# Substitutions in a nanobody against a PucR family regulator

The target is a PucR family transcriptional regulator from Mycobacteriales, possibly a single domain of it: MPLVLVHAPDAARGLAEAVLGPVLELPGEDRDTLLETLDQWFDCGGSNTEVAQRLNYHRNTIHQRLRRIETLTGRRCADPKSAAELYIALRAIRLDS

The starting binder is a nanobody, numbered sequentially along its chain: DVQLQASGGGSVQAGGSLRLSCVASQNISRFYNLGWYRQVPGSQRERVALIFLRSPEYAGSVEGRFTISRDNAKNSIYLQMNNLKPEDSAVYYCRADSFRSYWGQGTQVTVSS

Here is the predicted structure of the unmutated complex.
């Protein structure tokens, strides 16, 4: 977890809203499904196949969900700078630590 | 405006159990974080348990003894606390996040040795 996010919660919230805002505004189940997919995508090192296996979905479903996140946020998962922004925003919305 | 009302605290001897409840004034499916925190006077509030999306997580000091759960039909979040220890004595607060963070008023848990 980046140290700035732990020590500046208002700034962390602002970053999450700037990056993930369109996802966060979705209806609860749709939002949670996309955020879960993104969270697992980072945990699986970017492997759509492993995410599909863990969540018990077809690989195409994972691909479509990631594409939807990219469309909503304007950030491509394959672009390292965009992926870093998505990762930091995702960590900022967790209640931790 | 979202209101959270925590209850279920009380006094219990070490080794005992308590179940905390937190009732939300709105549908809890709108929140992507649901959690319980605790605070002893003079200390910072510490996270005890969290449900992020669908996955529960616990502080190491309570893992195996506490269980967080949710009941969407009752707009409620629960903390089942087993094998309580005197160091678990604190005011317990529920928390829920969407774009904003909402806190309950707190409920006192006192564990005597």
């Amino acid at each position: 977890m980046p140290l700035v996010l732990v020590h500046a919660p208002d700034a962390a919230r602002g970053l999450a809203e700037a990056v993930l805002g369109p996802v966060l505004e979705l209806p609860g189940e749709d939002r949670d499904t996309l955020l879960e997919t993104l969270d697992q995508w980072f945990d699986c090192g970017g492997s759509n196949t492993e995410v599909a296996q863990r969540l018990n979905y077809h690989r195409n479903t994972i691909h479509q969900r990631l594409r939807r996140i990219e469309t909503l946020t304007g950030r491509r998962c394959a672009d390292p700078k965009s992926a870093a922004e998505l990762y930091i925003a995702l960590r900022a919305i967790r209640l931790d630590s | 405006d979202v209101q959270l009302q925590a209850s279920g605290g009380g006094s219990v001897q070490a080794g005992g159990s308590l179940r905390l409840s937190c009732v939300a004034s709105q549908n809890i499916s709108r929140f992507y974080n649901l959690g319980w925190y605790r605070q002893v006077p003079g200390s910072q509030r510490e996270r005890v348990a969290l449900i992020f999306l669908r996955s529960p997580e616990y502080a190491g000091s309570v893992e195996g003894r506490f269980t967080i759960s949710r009941d969407n039909a009752k707009n409620s979040i629960y903390l089942q606390m087993n094998n309580l220890k005197p160091e678990d004595s604190a005011v317990y607060y529920c928390r829920a996040d969407s774009f904003r963070s909402y806190w309950g008023q707190g409920t006192q848990v006192t564990v005597s040795s």

All structures and binding outcomes here are computed from models of the two proteins together, not measured.

## CDR2 and CDR1 along the target's acidic helix

The binder's R54, in CDR2, forms salt bridges with target E29 and E36, rests against D32 and hydrogen-bonds to T33. Could R54→Y raise the affinity of the starting design, which serves as the baseline?

No, it is predicted to reduce binding, and the variant has no reliable modelled pose. Tyrosine lacks a positive charge, which this acidic patch probably needs.

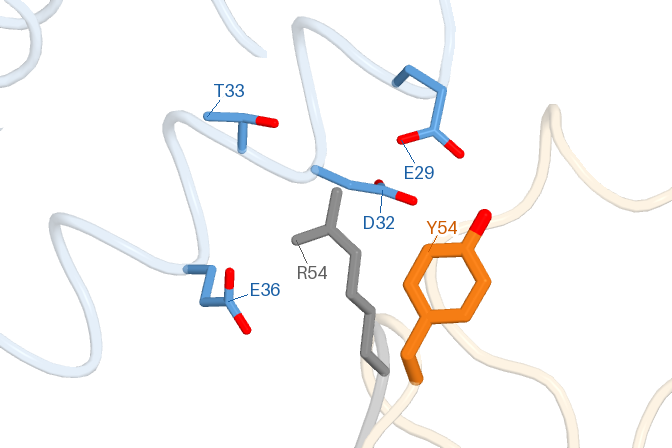
R54→Y laid onto the baseline pose near target E29, D32, T33 and E36, with the old side chain gray, the new one orange and target residues blue. Throughout, dashed lines are the polar contacts of just the one model drawn; the description keeps to bonds found in a majority of the models.

The binder's F31, in CDR1, hydrogen-bonds through its backbone to target R31. Following F31→E, how does the binder compare with the baseline?

It is predicted to bind worse, and its position on the target becomes uncertain. Glutamate has the same backbone atoms, so the bond alone does not explain this. The ring may support the loop, or the new charge may be repelled by target D30 and D32.

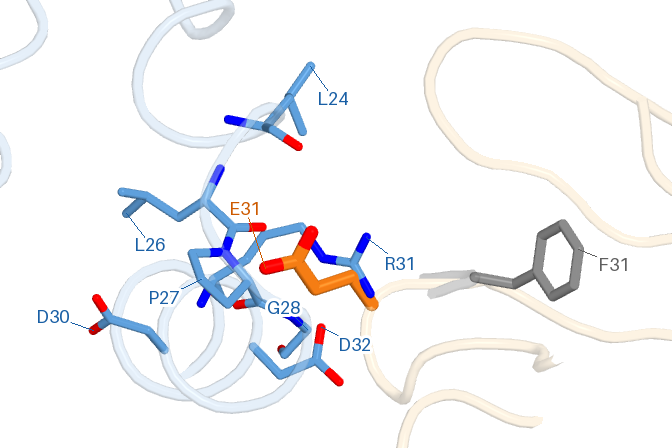
F31→E laid onto the baseline pose, with target L24, P27, G28, D30, R31 and D32.

In CDR2, L53 lies against target D32, L35 and E36. Is the L53→A variant a stronger binder?

Yes, it is predicted to be stronger, and it becomes the baseline. Alanine keeps only the contact with D32, but the binder's neighbouring F52 gains contacts with target L35, D39 and L90. Framework R47 loses its contact with target D96. The smaller side chain probably lets the phenylalanine settle against the target.

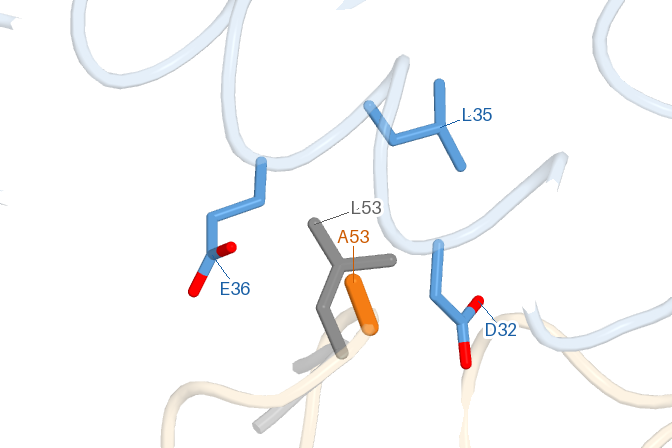
L53→A beside target D32, L35 and E36.

## CDR3 and the tyrosine of CDR1

The binder's R100, in CDR3, only grazes target R13. Should I prioritize R100→I when choosing which binders to make?

There is no particular reason to, since predicted binding is about unchanged and the baseline stays. Isoleucine also just brushes R13. The position seems too peripheral for the loss of its charge to matter.

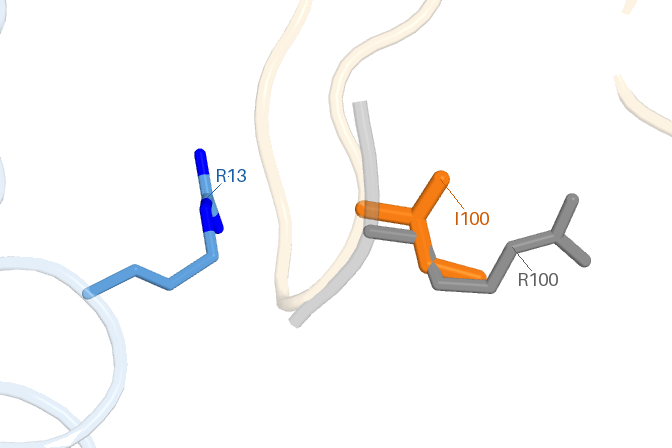
R100→I near target R13.

Also in CDR3, D97 makes only a faint contact with target R13. Is the D97→T variant worth pursuing?

Yes, it is expected to bind better and is carried forward. Threonine lightly touches target D96, and the binder's R47 gains a hydrogen bond to target S97, while its S101 loses one to target R13. Removing a negative charge may make it easier for the target's acidic tail to approach.

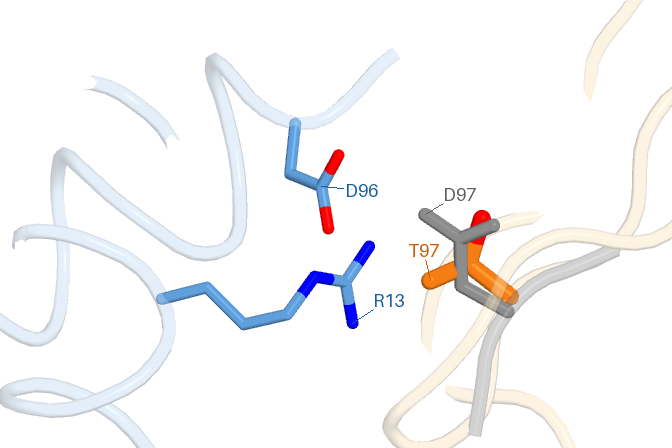
D97→T with target R13 and D96.

The binder's Y32, in CDR1, nestles against target L24, R31 and I93. Could Y32→L boost binding?

No, predicted binding falls sharply, and the baseline stays. Leucine reaches the same residues, but the binder's R47 loses hydrogen bonds to target R94 and S97, and its F99 loses contact with target E25. Hydrophobicity alone seems insufficient here, and tyrosine's broad ring may seat the whole binder.

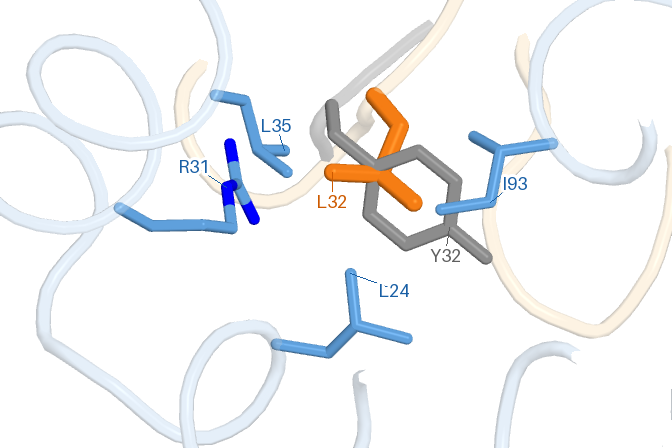
Y32→L among target L24, R31, L35 and I93.

S98, in CDR3, has no lasting contact with the target. Following S98→R, how does the binder compare with the baseline?

It is predicted to bind comparably and is not kept. The arginine sits near the like charge of target R31. The binder's R54 gains a hydrogen bond to the backbone of target E29, while its R47 and R95 lose theirs to target S97. The gains and losses may cancel.

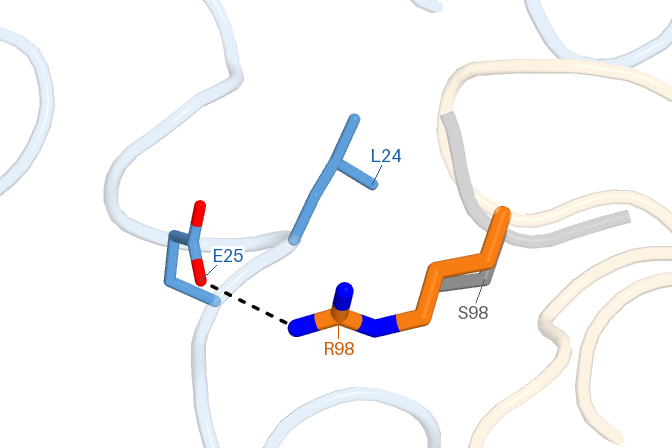
S98→R near target L24 and E25.

The binder's R30 hydrogen-bonds through its backbone to target R31, its S98 makes no stable contact, and its F99 lies across target E17, L24 and E25. Is the variant combining R30→Y, S98→R and F99→P a stronger binder?

No, it is predicted to be weaker and is set aside. Y30 keeps the backbone bond, R98 skims target E25, and P99 retains only E17. Losing the phenylalanine's broad contact is a plausible cause, but this trial does not separate the substitutions.

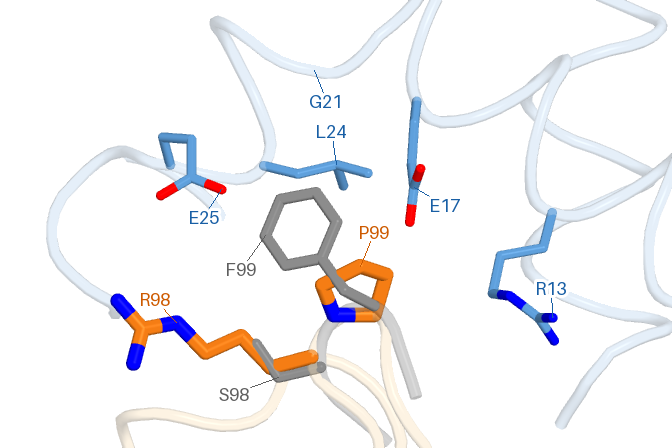
F99→P and S98→R with target R13, E17, G21, L24 and E25.

## Side chains of CDR2 and CDR3

The binder's A53 rests on target D32. Should I prioritize A53→L, which restores the starting residue?

No, predicted binding falls, so alanine stays. Leucine again reaches target D32, L35 and E36, but the binder's F52 loses target L35 and its R54 no longer packs against target T33. This supports the idea that bulk at position 53 gets in the way of its neighbours.

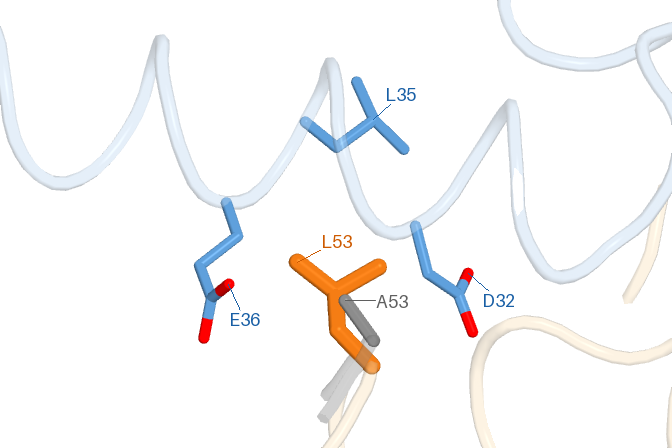
A53→L beside target D32, L35 and E36.

F99, in CDR3, covers target E17, L24 and E25. Is the F99→Y variant worth pursuing?

No, it is expected to bind worse, and phenylalanine is retained. Tyrosine makes only glancing contact with target R13 and E17, and the binder's R47 loses its hydrogen bond to target S97. Tyrosine, like proline, fails to keep the contact with L24, suggesting that this spot suits a flat, wholly nonpolar ring.

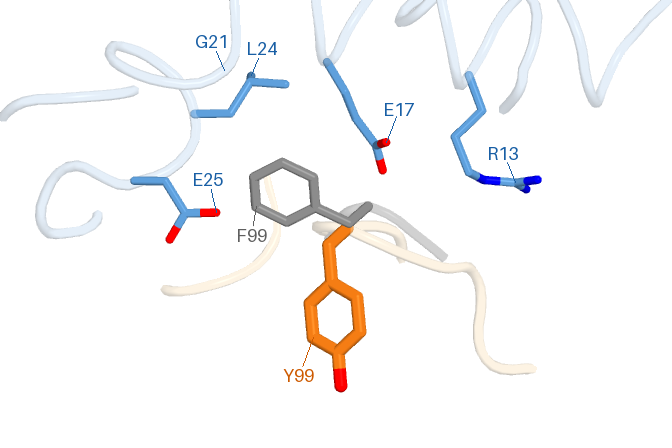
F99→Y with target R13, E17, G21, L24 and E25.

In the current baseline, the binder's R100 has no persistent target contact. Could R100→L improve affinity?

No, predicted binding stays about level, and arginine remains. Leucine finds no partner either. As with isoleucine, a hydrophobic side chain presumably adds nothing without a surface to cover.

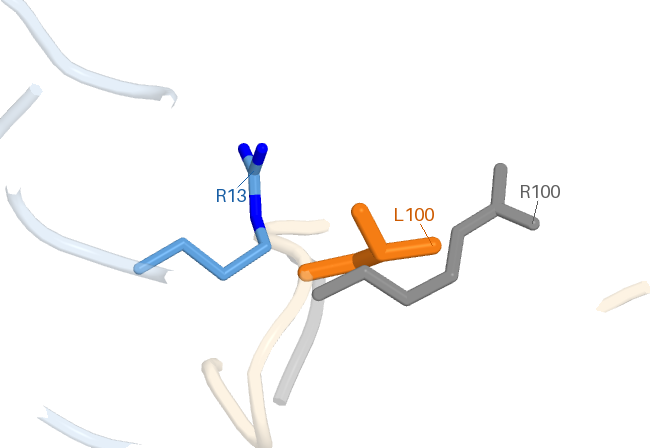
R100→L with target R13.

The binder's R54 pairs with the charges of target E29 and E36, lies against D32 and T33, and hydrogen-bonds to T33. Following R54→N, how does the binder compare with the baseline?

It is predicted to bind worse and is dropped. Asparagine only brushes target D32 and E36, and the binder's R47 loses its bond to target S97. Both tyrosine and asparagine can form hydrogen bonds, so the likely requirement is a positive charge with enough reach to bridge the glutamates.

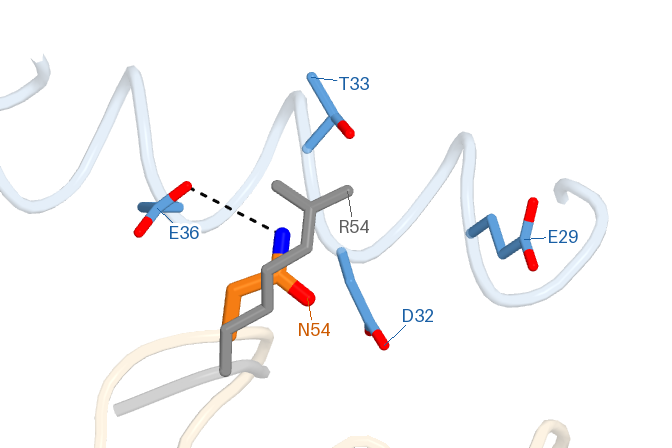
R54→N with target E29, D32, T33 and E36.

The binder's R30 bonds through its backbone to target R31, while its P56 in CDR2 and S98 in CDR3 have no regular target contact. Is the variant combining R30→Y, P56→L and S98→R a stronger binder?

Yes, it is predicted to be stronger, and all three substitutions enter the baseline. Y30 keeps the backbone bond and L56 stays clear of the target. R98 hydrogen-bonds to the backbone of target E25, though it remains near the positive target R31. The binder's Y37 gains a hydrogen bond to target D96 and its A53 reaches target L35, while its R47 and R95 lose some contacts with the target's tail.

S98→R alone made little predicted difference, and the other two are untested alone, so none can take the credit. The earlier combination also had R30→Y and S98→R, which adds to the suspicion that F99→P was its problem.

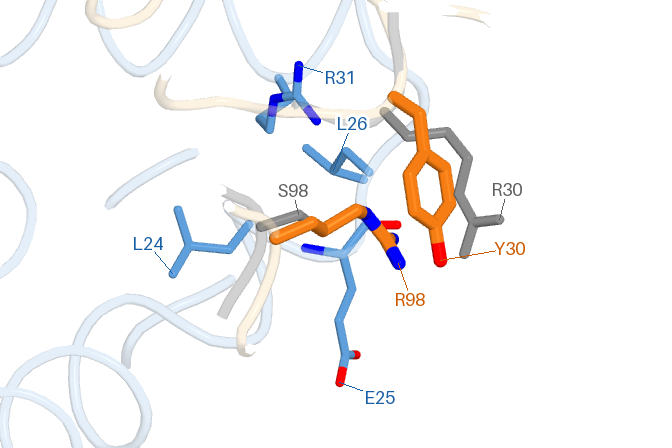
S98→R and R30→Y with target L24, E25, L26 and R31.

## CDR1 and the target's tail

The binder's F31, now next to Y30, still bonds through its backbone to target R31. Should I prioritize F31→E in this setting?

No, predicted binding drops steeply, no dependable pose emerges, and the baseline stays. The same substitution has now hurt in two backgrounds, which suggests a need for the ring, an intolerance of negative charge, or both.

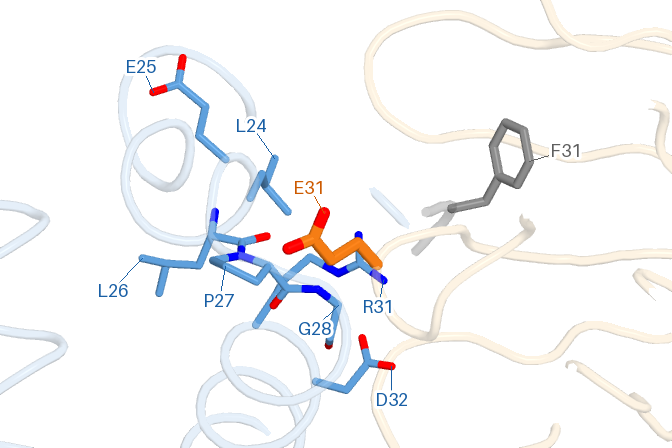
F31→E laid onto the baseline pose, with target L24, E25, P27, G28, R31 and D32.

The binder's S29 makes a backbone hydrogen bond to target R31, its S55 lightly touches target D39 and R94, and its R95 lies against target D96 in a salt bridge. Is the variant with S29→V, S55→N and R95→G worth pursuing?

No, it is expected to bind far worse and is discarded. The model cannot place it with confidence. Glycine cannot make the salt bridge and may loosen the base of CDR3, but the other substitutions could contribute too.

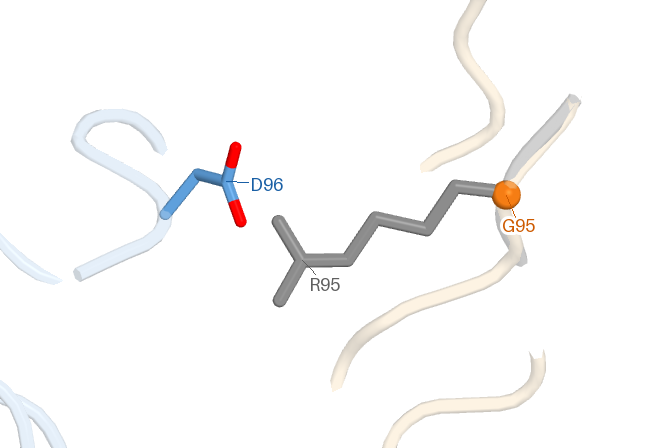
R95→G laid onto the baseline pose beside target D96.

S29, in CDR1, holds target R31 through its backbone. Could S29→D on its own boost binding?

No, predicted binding stays about the same, and serine remains. Aspartate keeps the backbone bond but forms no salt bridge with R31, so the side chain appears to contribute little.

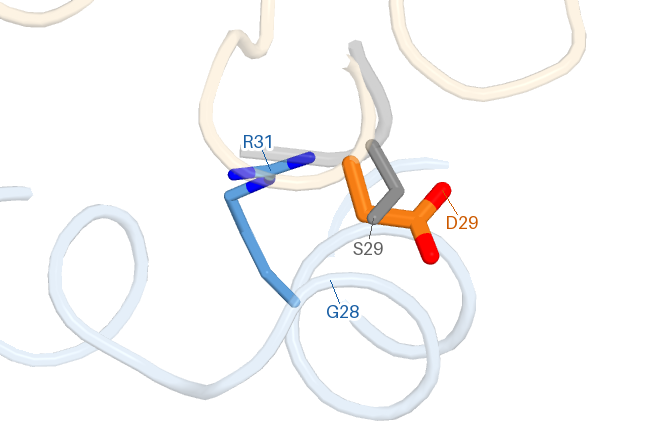
S29→D near target G28 and R31.

The binder's N33, in CDR1, hydrogen-bonds to the backbone of target I93. Following N33→G, how does the binder compare with the baseline?

It is predicted to bind better and becomes the new baseline. Glycine gives up that bond and just touches target S97. The binder's Y37 and R47 now hydrogen-bond to the backbone of S97, and its L50 packs against that residue. In exchange, Y37 loses its bond to target D96, and the binder's F52 loses target L35. Removing the side chain probably makes room for the target's tail to lie against the framework.

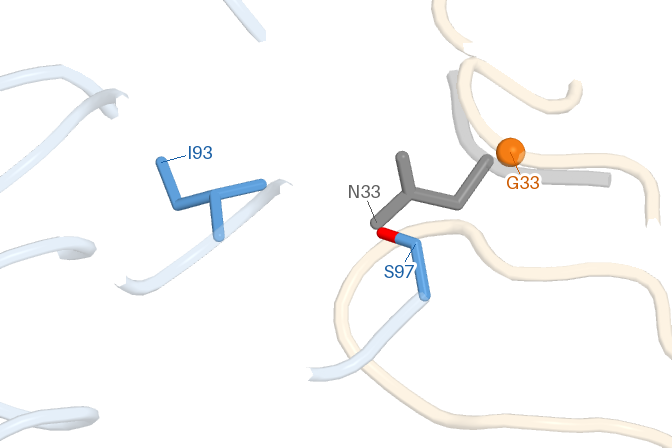
N33→G with target I93 and S97.

The binder's S29 still makes its backbone bond to target R31. Is the S29→G variant a stronger binder?

No, it is predicted to bind about as well and is not adopted. The backbone bond survives, although the binder's F99 loses contact with target G21. With serine, aspartate and glycine all faring alike, the backbone seems to do the work here.

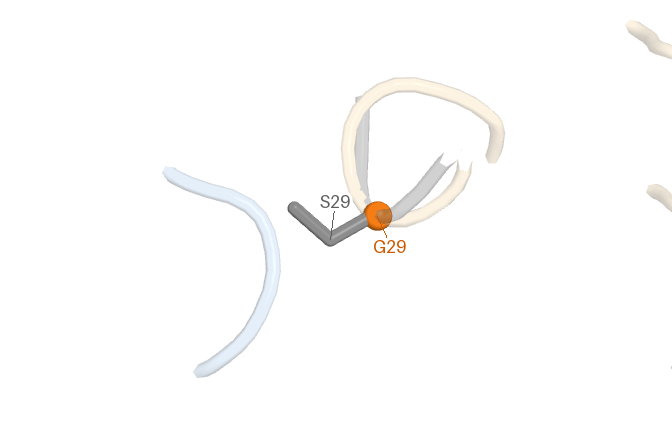
S29→G, with no target residue near enough to be drawn.

The binder's Y32 sits against target L24, R31 and I93. Should I prioritize Y32→H?

No, predicted binding falls, and tyrosine stays. Histidine keeps those contacts and adds target L35, and the binder's R98 gains a bond to the backbone of target L24. However, the binder's Y37, R47 and R95 all lose their bonds to the backbone of target S97. Leucine also disturbed contacts with the tail, so tyrosine's size and shape may set how the rest of the binder meets the target.

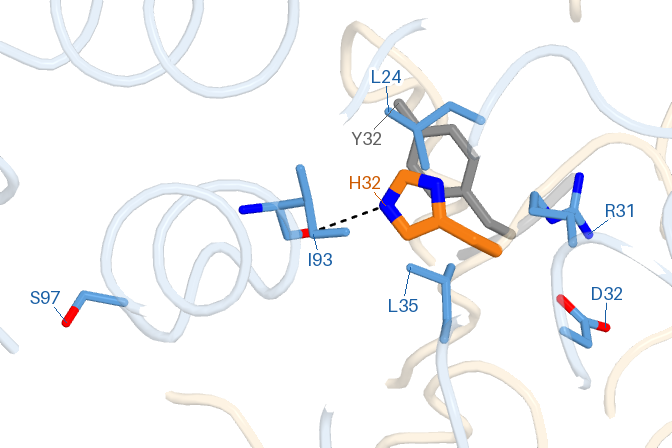
Y32→H among target L24, R31, D32, L35, I93 and S97.

## What the target wants from a binder

The best design carries R30→Y, N33→G, L53→A, P56→L, D97→T and S98→R. It is predicted to bind far better than the starting nanobody, with a confidently modelled interface.

Its sequence is: DVQLQASGGGSVQAGGSLRLSCVASQNISYFYGLGWYRQVPGSQRERVALIFARSLEYAGSVEGRFTISRDNAKNSIYLQMNNLKPEDSAVYYCRATRFRSYWGQGTQVTVSS

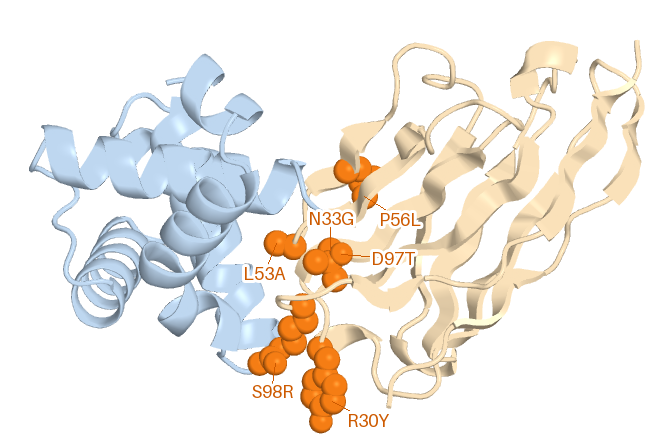
The whole final complex, with the target pale blue, the binder pale orange and the side chains that differ from the start as orange spheres.

The predictions favor a long, positive side chain at binder position 54, where arginine spans target E29 and E36. They also favor tyrosine at 32, against target L24, R31 and I93, and phenylalanine at 99, across target E17, G21, L24 and E25. The backbone of binder residues 29 to 31 holds target R31, with some freedom of side chain at 29 and phenylalanine preferred over glutamate at 31.

Small residues are favored at binder positions 53 and 33, apparently because they let neighbours engage, and threonine is preferred over aspartate at 97. The target's tail then meets the binder's Y37, R47, L50, R95 and T97, although S97 ends the modelled chain and could sit differently in a longer protein. The binder's F52 covers target L90, I93 and R94, and its E57 pairs with R94, but neither position was varied.

The predictions argue against neutral residues at binder position 54, leucine at 53, glutamate at 31, leucine or histidine at 32, and tyrosine at 99. Proline at 99 and glycine at 95 are suspect, though each was tried only in combination. Hydrophobic substitutions at position 100, which hardly reaches the target, bring no predicted gain.